# Mutating an antibody Fv against a Streptomyces 2OG-Fe dioxygenase family protein

The target was a 2OG-Fe dioxygenase family protein from Streptomyces, or possibly one domain of it: MPLPEPGFVLVDLPPVPAALLDSYGDLPSADGSGHRGPFRVSMSWTADDDWFFEVDGARATAGRRAAAARPFASGLTTLLRRLLGGPWLDVSADWHIDTHQLRTVVAPGAPVRVSLPRLDGCELLLFAVVRQEGVAGGGPRLVRTGEPEPCREVEPPPVRALLADCRAVTQGLCELRATGPLPGVQDLLVGLVSRHSAGAASAAA

The starting Fv, with its heavy chain (HC) and light chain (LC) each numbered sequentially: VH: QVQLLESGAVLARPGTSVKISCKASGFILRNYIMHWVKQRPGQGLEWIGGNFQPIDYKMYDPKFQGRVTITADTSTSTVFMELSSLRSEDTAVYYCARIGINSTTYWGQGTLVTVSS VL: DIQMTQSPSSLSASVGDRVTITCKASQDIKNYVSWYQQKPEKAPKSLIYYADKLSDGVPSRFSGSGSGTDYTLTISSLQPEDFATYYCLQLKELPLTFGGGTKVEIK

Backbone model:
Amino acid sequence: MPLPEPGFVLVDLPPVPAALLDSYGDLPSADGSGHRGPFRVSMSWTADDDWFFEVDGARATAGRRAAAARPFASGLTTLLRRLLGGPWLDVSADWHIDTHQLRTVVAPGAPVRVSLPRLDGCELLLFAVVRQEGVAGGGPRLVRTGEPEPCREVEPPPVRALLADCRAVTQGLCELRATGPLPGVQDLLVGLVSRHSAGAASAAA
Amino acid sequence: QVQLLESGAVLARPGTSVKISCKASGFILRNYIMHWVKQRPGQGLEWIGGNFQPIDYKMYDPKFQGRVTITADTSTSTVFMELSSLRSEDTAVYYCARIGINSTTYWGQGTLVTVSS
Amino acid sequence: DIQMTQSPSSLSASVGDRVTITCKASQDIKNYVSWYQQKPEKAPKSLIYYADKLSDGVPSRFSGSGSGTDYTLTISSLQPEDFATYYCLQLKELPLTFGGGTKVEIK
Repeated sequence: MPLPEPGFVLVDLPPVPAALLDSYGDLPSADGSGHRGPFRVSMSWTADDDWFFEVDGARATAGRRAAAARPFASGLTTLLRRLLGGPWLDVSADWHIDTHQLRTVVAPGAPVRVSLPRLDGCELLLFAVVRQEGVAGGGPRLVRTGEPEPCREVEPPPVRALLADCRAVTQGLCELRATGPLPGVQDLLVGLVSRHSAGAASAAA
Repeated sequence: QVQLLESGAVLARPGTSVKISCKASGFILRNYIMHWVKQRPGQGLEWIGGNFQPIDYKMYDPKFQGRVTITADTSTSTVFMELSSLRSEDTAVYYCARIGINSTTYWGQGTLVTVSS
Repeated sequence: DIQMTQSPSSLSASVGDRVTITCKASQDIKNYVSWYQQKPEKAPKSLIYYADKLSDGVPSRFSGSGSGTDYTLTISSLQPEDFATYYCLQLKELPLTFGGGTKVEIK
């Protein structure tokens, strides 16, 4: 189903599984900020009128997909089911979700701009602030008629996720800043949703 | 479940130092700023300082600057506060806290420090 | 330093009363305020964060409001377990500063 005007919806963000939340503390990091992913998840409609989610090695991940810790993978698919299991995707197609973890640490007085992963070929962006403390800004920028739209700010605390048409947002996010004298932290889960190639998907086990 | 468990009560003489600990469980210490708060008998709450371990970002109220050191050991999930050159007005309960700007705050049970000659 | 002037310093109320406690900041703190409850000989407990967000496990009779320099904690119908001292804390600037406290006593 196409997203309504203006090309995005806000959905409730359910409680984030602890294994997923805790894993941001272990991201590869040079200065407290870090990125991990993509973790590829397959999503296909079943005869039981429900979505099947699988952390799956498409060929790019096949030799390494078992390396994901089981509590993390279970936490990720649990969250994605809650966020994407609604009426947002065409049930007649199979989908890939390339998921990314992004942690941004913002020093007081030193705001930053975060870039999303490349949006080429994705149909739907999932943007979820799974945790933040002491920050403001940092939301997706909407694109209209060649002009930057006002930045979409995530409500403190994070209680909603954004689902957006990938053509309606820019790769660069709004400026993220610390709200006072304390270092700020934002933990994002970003999902890039695209169709499978015809005949590529199969249910695991 | 978030829990902060502080070390036991301390009796100290003036001019000495005390180091108290706060063991965290139910969350990853590297994800949060950890704070210390003082409360004198019958008095209100007073912020001492805090530390964000991943970038070793230390913050202190100027009233305590030079006498207080806040550190963390992520391998044991423990935060420490050391207060030196103790005096009678340092007699208080000391709380560790995970203070939330955009989230619920969690508190340790408090450590009574008594300074007497 | 941002001063947090909390009022009243104490009050007496009956079960079922609506209780209002205020904190006035010496400058705009942009909703970076939290509220805590403390019973004698106990650690503080989180009630409200970011001016009006209810902390986990806190009954809905507690609410926060305000903006700019003026913030309010409201207990809509006081219960026997609500007799305690209440503190606000500003998180806008260092040093972080608490209000002086409001002791709520049974009438």

All structures and binding effects described here were predicted by computer, not measured.

Step 1. HC P54E and HC Y57H, made together in CDR-H2, were predicted to bind more tightly than the starting design. P54 had made no steady contact, whereas E54 lay against target G34 and R36 and formed salt bridges with target R36 and R103. H57 still rested on target P183 but lacked the tyrosine's contact with target P108. Elsewhere, HC M59 lost touch with target P183, and HC R30 came near the like charge of target R36. A carboxylate among arginines was a plausible source of the gain, although neither mutation was tested alone. The double mutant became the working design.

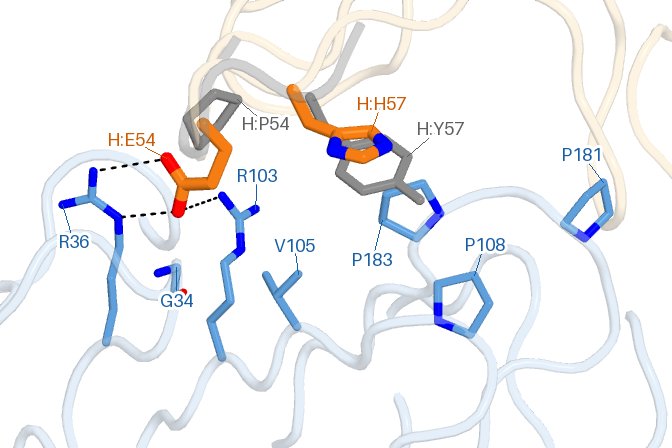
HC P54E and Y57H near target R36, R103, P108 and P183, with old side chains in gray, new ones in orange and target residues in blue. Here and below, any dashes link polar atoms that lie close in one sampled model; some don't hold up in repeat predictions, and the text doesn't count them.

Step 2. LC K53V, in CDR-L2, greatly underperformed the working design in silico. The lysine had no steady contact with the target, yet the valine variant could not be placed on it with confidence. Exchanging a flexible, charged side chain for a β-branched hydrophobic one can disturb a loop, but the contacts offered no explanation here. K53 stayed.

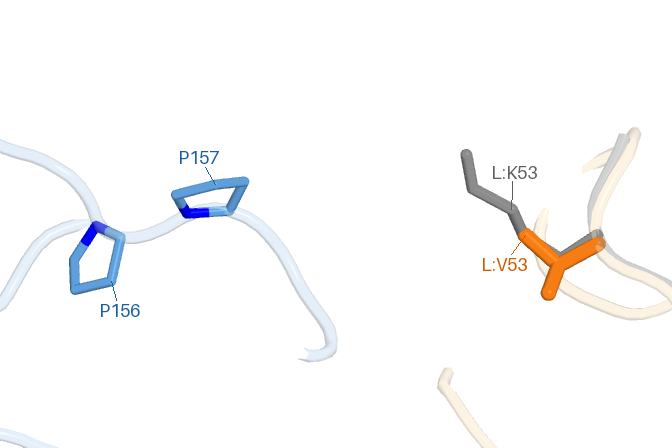
LC K53V with target P156 and P157.

Step 3. With HC F52L and LC L94N, the modelled interface deteriorated sharply. HC F52 in CDR-H2 had covered target V105 and P183, and LC L94 in CDR-L3 had leaned on target P181. The variant gave no reliable binding pose. Leucine offers less flat surface than phenylalanine, and asparagine puts a polar amide where a hydrocarbon had met a proline ring. Either change could have been responsible, and both were discarded.

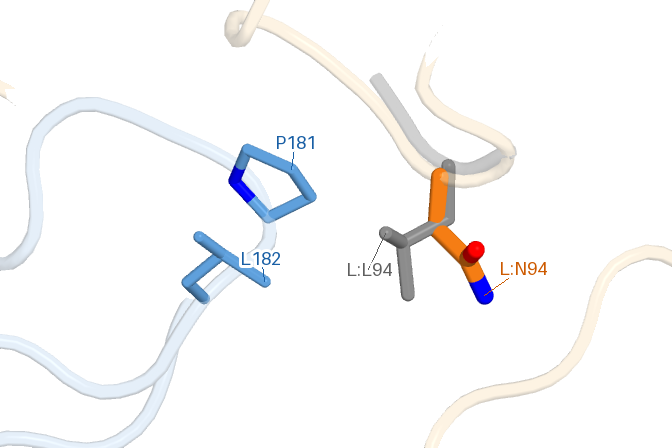
LC L94N beside target P181 and L182, with the variant overlaid on the earlier design's pose.

Step 4. LC L94M alone was predicted to destabilize the complex severely. In place of the arrangement with leucine against target P181, there was no trustworthy pose. Methionine is also hydrophobic and similar in size, but it is unbranched and more flexible, which suggested that shape mattered here as well as nonpolar character. The working design kept L94.

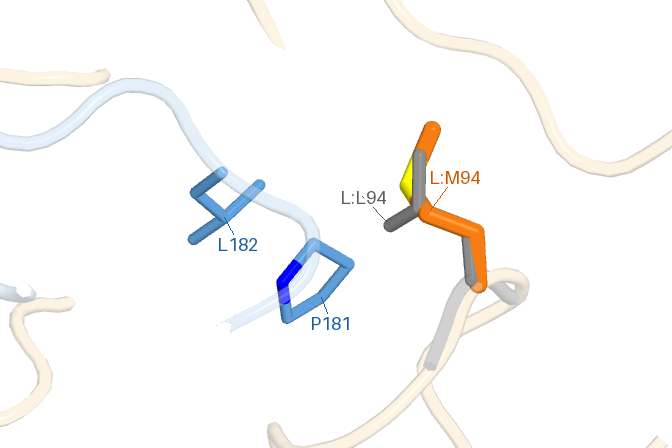
LC L94M next to target P181 and L182.

Step 5. HC N31R, in CDR-H1, was predicted to bind far more weakly. The asparagine had hydrogen-bonded to target R103, while its backbone bonded to target R131. With arginine, the binding mode became uncertain. A long, positive side chain beside these target arginines probably brought both crowding and repulsion, and the mutation was dropped.

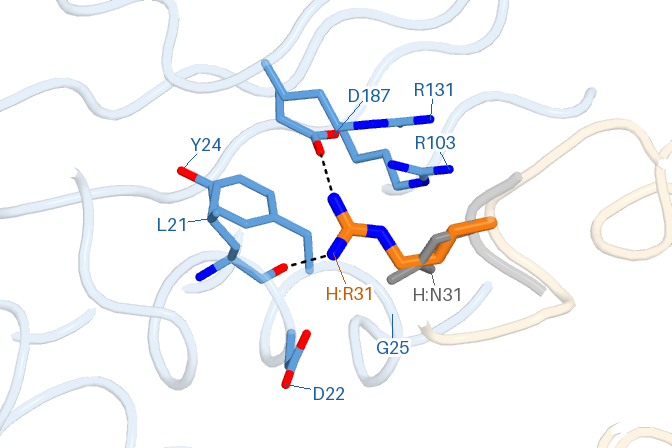
HC N31R among target D22, G25, R103 and R131.

Step 6. LC L94Y underperformed by a wide margin in silico. Again, a variant lacking the leucine that met target P181 had no dependable pose. Aromatic rings often stack well on proline, but that general tendency did not help here, perhaps because tyrosine was too bulky for the space that leucine filled. It was not carried forward.

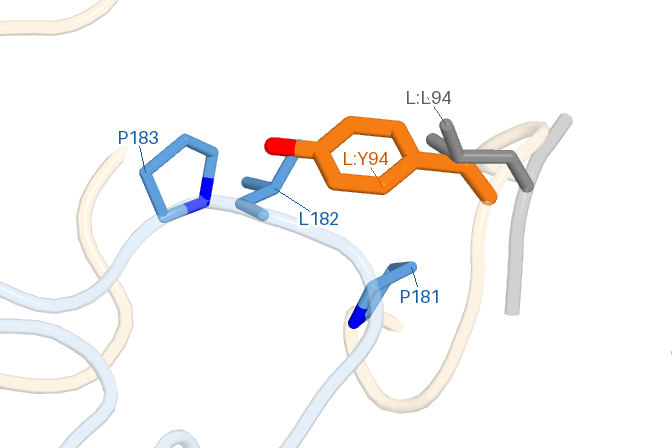
LC L94Y near target P181, L182 and P183, superimposed on the earlier design's pose.

Step 7. The framework mutation LC Y49I made the modelled interface deteriorate greatly. Neither tyrosine nor isoleucine steadily touched the target, and the differences appeared in CDR-H3 instead: HC I101 lost its packing against target G134, and HC N102 lost its packing against target E133. LC position 49 commonly sits beside CDR-H3 in antibodies, so a short, β-branched replacement may have altered how that loop was supported. Y49 was retained.

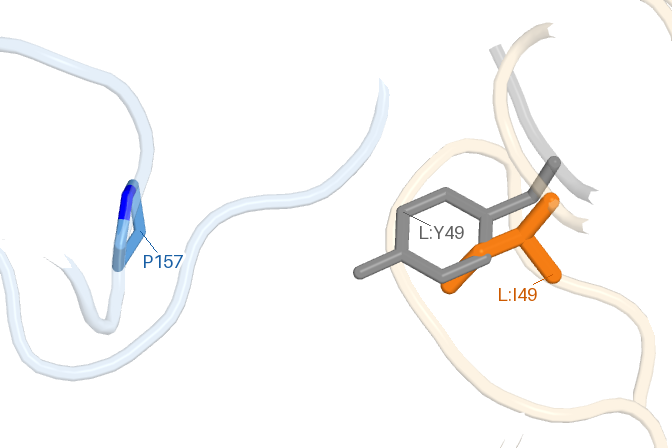
LC Y49I with target P157.

Step 8. Together, HC R30M and HC S103R were predicted to destabilize the complex greatly. HC R30 in CDR-H1 had donated a hydrogen bond to the backbone of target G25, while sitting close to the positive target R36. HC S103 in CDR-H3 had bonded to target E133 through both backbone and side chain. No convincing pose emerged for the double mutant. On charge alone, both changes looked favorable, since one removed a repulsion and the other offered E133 a partner. However, methionine cannot donate arginine's hydrogen bond, and arginine may not have fitted where serine did. The two effects could not be separated, and neither mutation was kept.

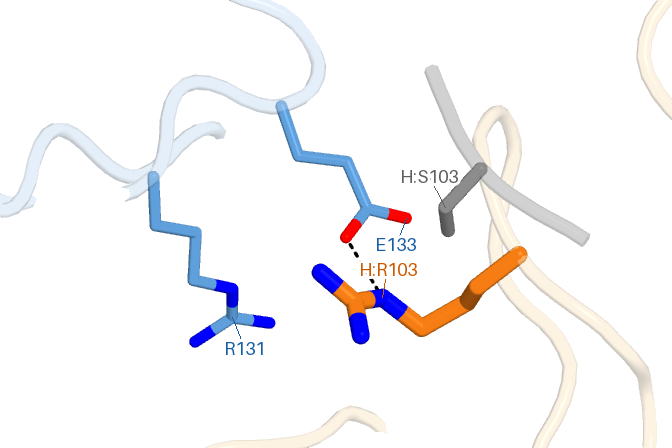
HC S103R beside target R131 and E133.

Step 9. LC Y49R left predicted binding essentially unchanged. Like tyrosine, arginine made no steady target contact. HC I101 again lost its packing against target G134, so that loss alone was unlikely to explain the large drop in step 7. This time HC N102 stayed against target E133. The position evidently did not require an aromatic ring, and arginine's reach may have supported the surroundings in a way isoleucine could not. With nothing gained, the working design stayed as it was.

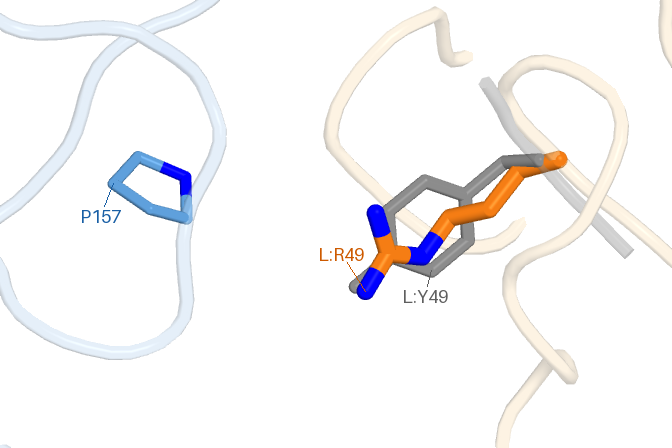
LC Y49R with target P157.

Step 10. LC L94V was predicted to bind much more weakly. Valine is branched and nonpolar, but it is a carbon shorter than the leucine that reached target P181, and the variant's pose could not be established. Methionine, tyrosine and valine had now each failed to replace leucine as single mutations. The simplest inference was that this site was sensitive to exact length and shape, and L94 remained.

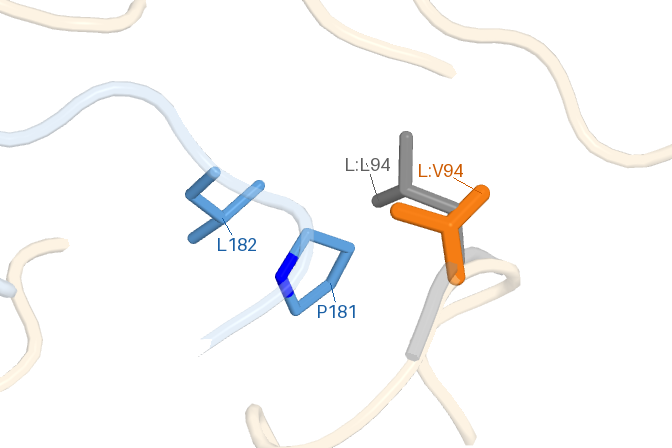
LC L94V facing target P181 and L182.

Step 11. On mutation of CDR-L3 by LC L96K, the modelled interface deteriorated drastically. L96 had only grazed target P181, yet the lysine variant had no credible pose. This position usually lies where the HC and LC meet, so a charge there may have been costly to bury or may have disturbed the chain pairing. Such a light target contact was a poor guide to how freely the residue could change. The mutation was rejected.

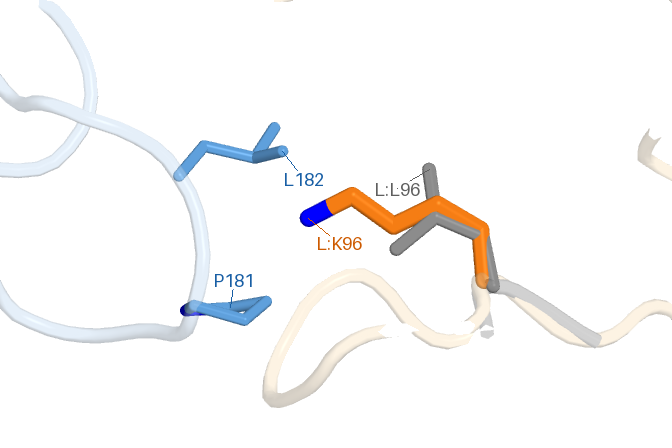
LC L96K near target P181 and L182, with the variant laid over the earlier design's pose.

Step 12. LC Y32H, in CDR-L1, outperformed the working design in silico. The tyrosine had simply rested against target T179. Histidine kept that packing and added a hydrogen bond to the threonine, while LC K92 in CDR-L3 gained a hydrogen bond to the T179 backbone. The smaller imidazole ring probably brought a polar atom within reach of the threonine and may have left room for the lysine to approach. H32 joined the working design.

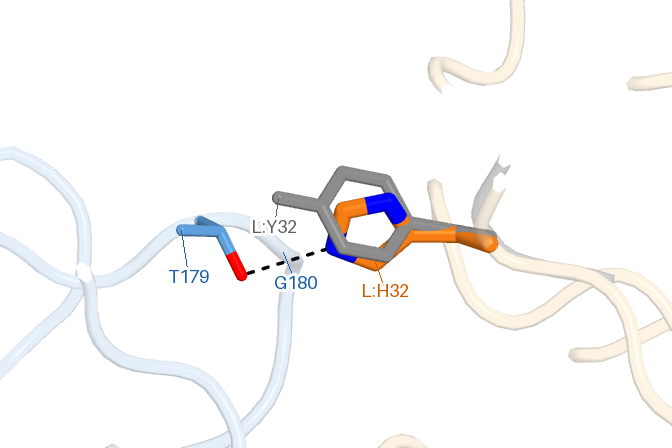
LC Y32H beside target T179 and G180.

Step 13. HC I33P, in CDR-H1, was predicted to bind more weakly. Isoleucine had packed against target L182, whereas proline made no steady contact, and HC F52 and I55 both came away from target V105. LC H32 gained a hydrogen bond to the backbone of target T179, but this was evidently not enough to compensate. Proline's short reach and constrained backbone probably loosened the whole hydrophobic cluster, so I33 was kept.

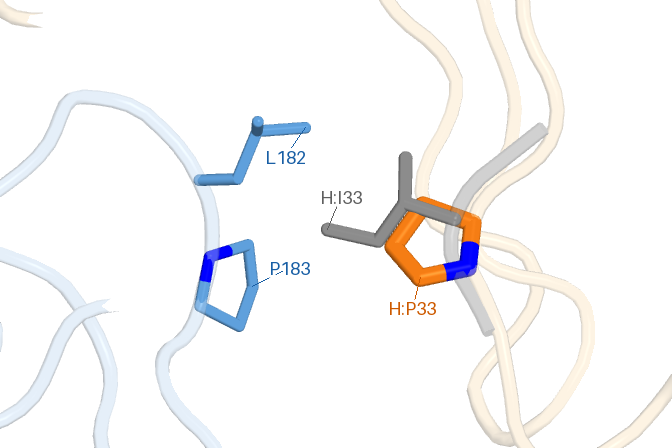
HC I33P near target L182 and P183.

Step 14. HC N31S combined with HC N102T performed about as well as the working design in silico. S31 preserved the hydrogen bonds to target R103 and R131, without asparagine's packing against R103. In CDR-H3, T102 kept the backbone bond to target E133 and the bond to the target G134 backbone, and added one to the target Q132 backbone. Its packing shifted from target E133 to P156. New contacts also formed between HC I101 and target L182, LC H32 and the target T179 backbone, and LC Y50 and target E155. This richer network brought no predicted advantage, and the pair was not adopted.

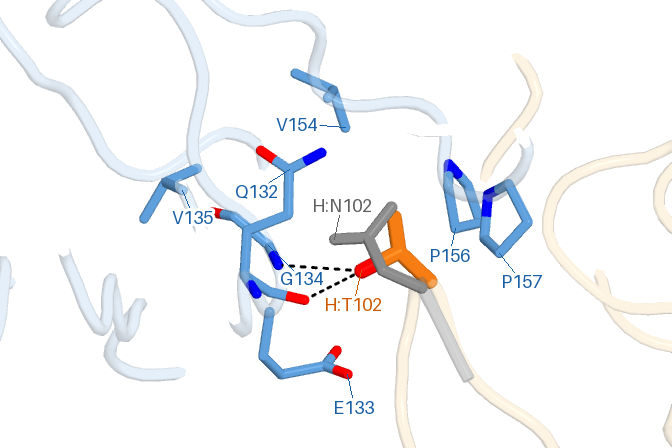
HC N102T with target Q132, E133, G134 and P156.

Step 15. HC N31S on its own was predicted to stabilize the complex. Serine again kept the hydrogen bond to target R103 and the backbone bond to target R131, while giving up the packing against R103. HC E54 also lost its salt bridge to target R103, so the contacts did not readily explain the gain. A compact, neutral hydroxyl may simply have fitted more easily among the target arginines, consistent with the poor result for N31R. Comparison with step 14 suggested that HC N102T had cancelled the benefit. S31 entered the working design.

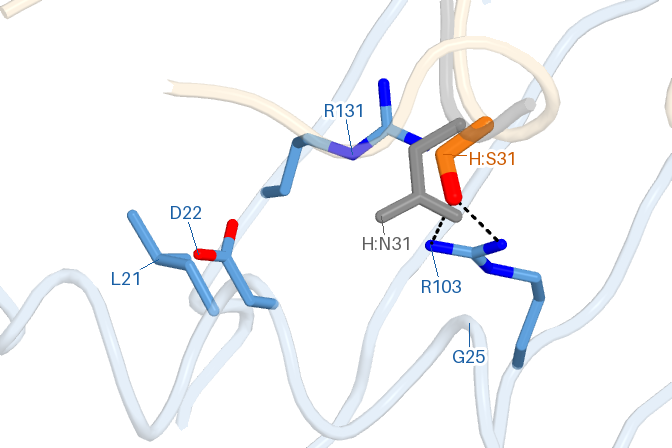
HC N31S among target D22, G25, R103 and R131.

Step 16. LC K92R made no appreciable difference to predicted binding. Arginine formed a hydrogen bond to the backbone of target T179, just as lysine had. Both are long, positive hydrogen-bond donors and appeared interchangeable here, so K92 was left in place.

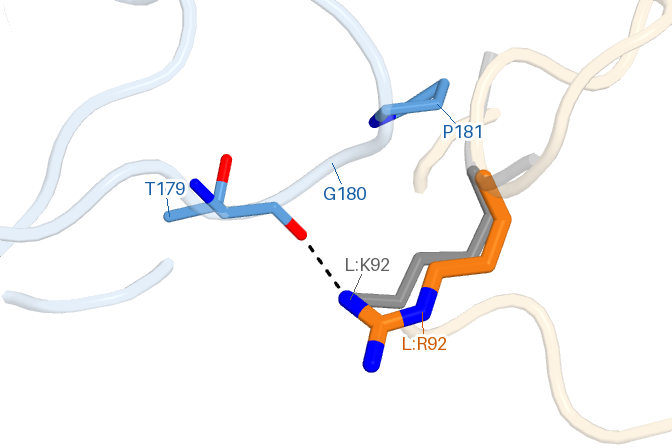
LC K92R near target T179, G180 and P181.

The best design overall was the working design from step 15, carrying HC N31S, P54E and Y57H together with LC Y32H. It had a confidently modelled interface and was predicted to bind far more tightly than the starting Fv.

Its sequence was: VH: QVQLLESGAVLARPGTSVKISCKASGFILRSYIMHWVKQRPGQGLEWIGGNFQEIDHKMYDPKFQGRVTITADTSTSTVFMELSSLRSEDTAVYYCARIGINSTTYWGQGTLVTVSS VL: DIQMTQSPSSLSASVGDRVTITCKASQDIKNHVSWYQQKPEKAPKSLIYYADKLSDGVPSRFSGSGSGTDYTLTISSLQPEDFATYYCLQLKELPLTFGGGTKVEIK

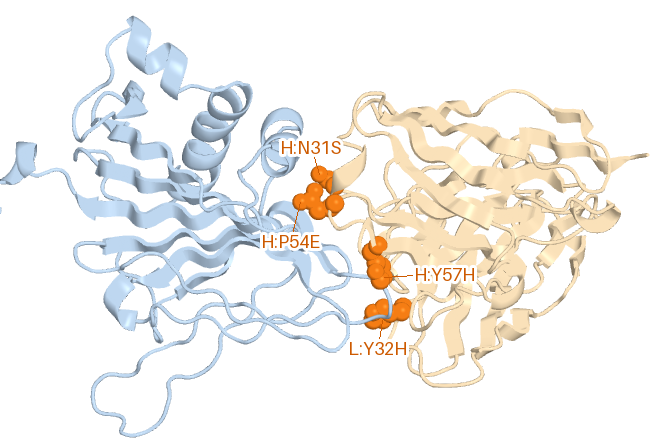
The final complex, with the target in pale blue, the binder in pale orange and side chains that differ from the start as orange spheres.

The predictions favored a binder that covered the target's nonpolar patch with closely fitting side chains. HC I33, H35 and M59 met target L182, HC F52 and I55 met target V105 and P183, and HC H57 also touched P183. LC L94 lay against target P181, where no tested substitute matched leucine.

Around that patch, the predictions favored well-placed polar groups. Near target R36, R103 and R131, these were a small, neutral hydrogen-bonding residue at HC 31 and an acid at HC 54, though the acid was only tested alongside HC Y57H. HC I101, N102 and S103 held target E133 through backbone hydrogen bonds, reinforced by the serine hydroxyl. Target T179 was best served by histidine at LC 32, with either lysine or arginine at LC 92.

The predictions disfavored arginine at HC 31, proline at HC 33, lysine at LC 96 and the pairing of HC R30M with S103R. They also disfavored the β-branched replacements tried at LC 49 and LC 53, even though neither position steadily touched the target. Throughout, the fit of each side chain appeared to matter more than the number of contacts it made.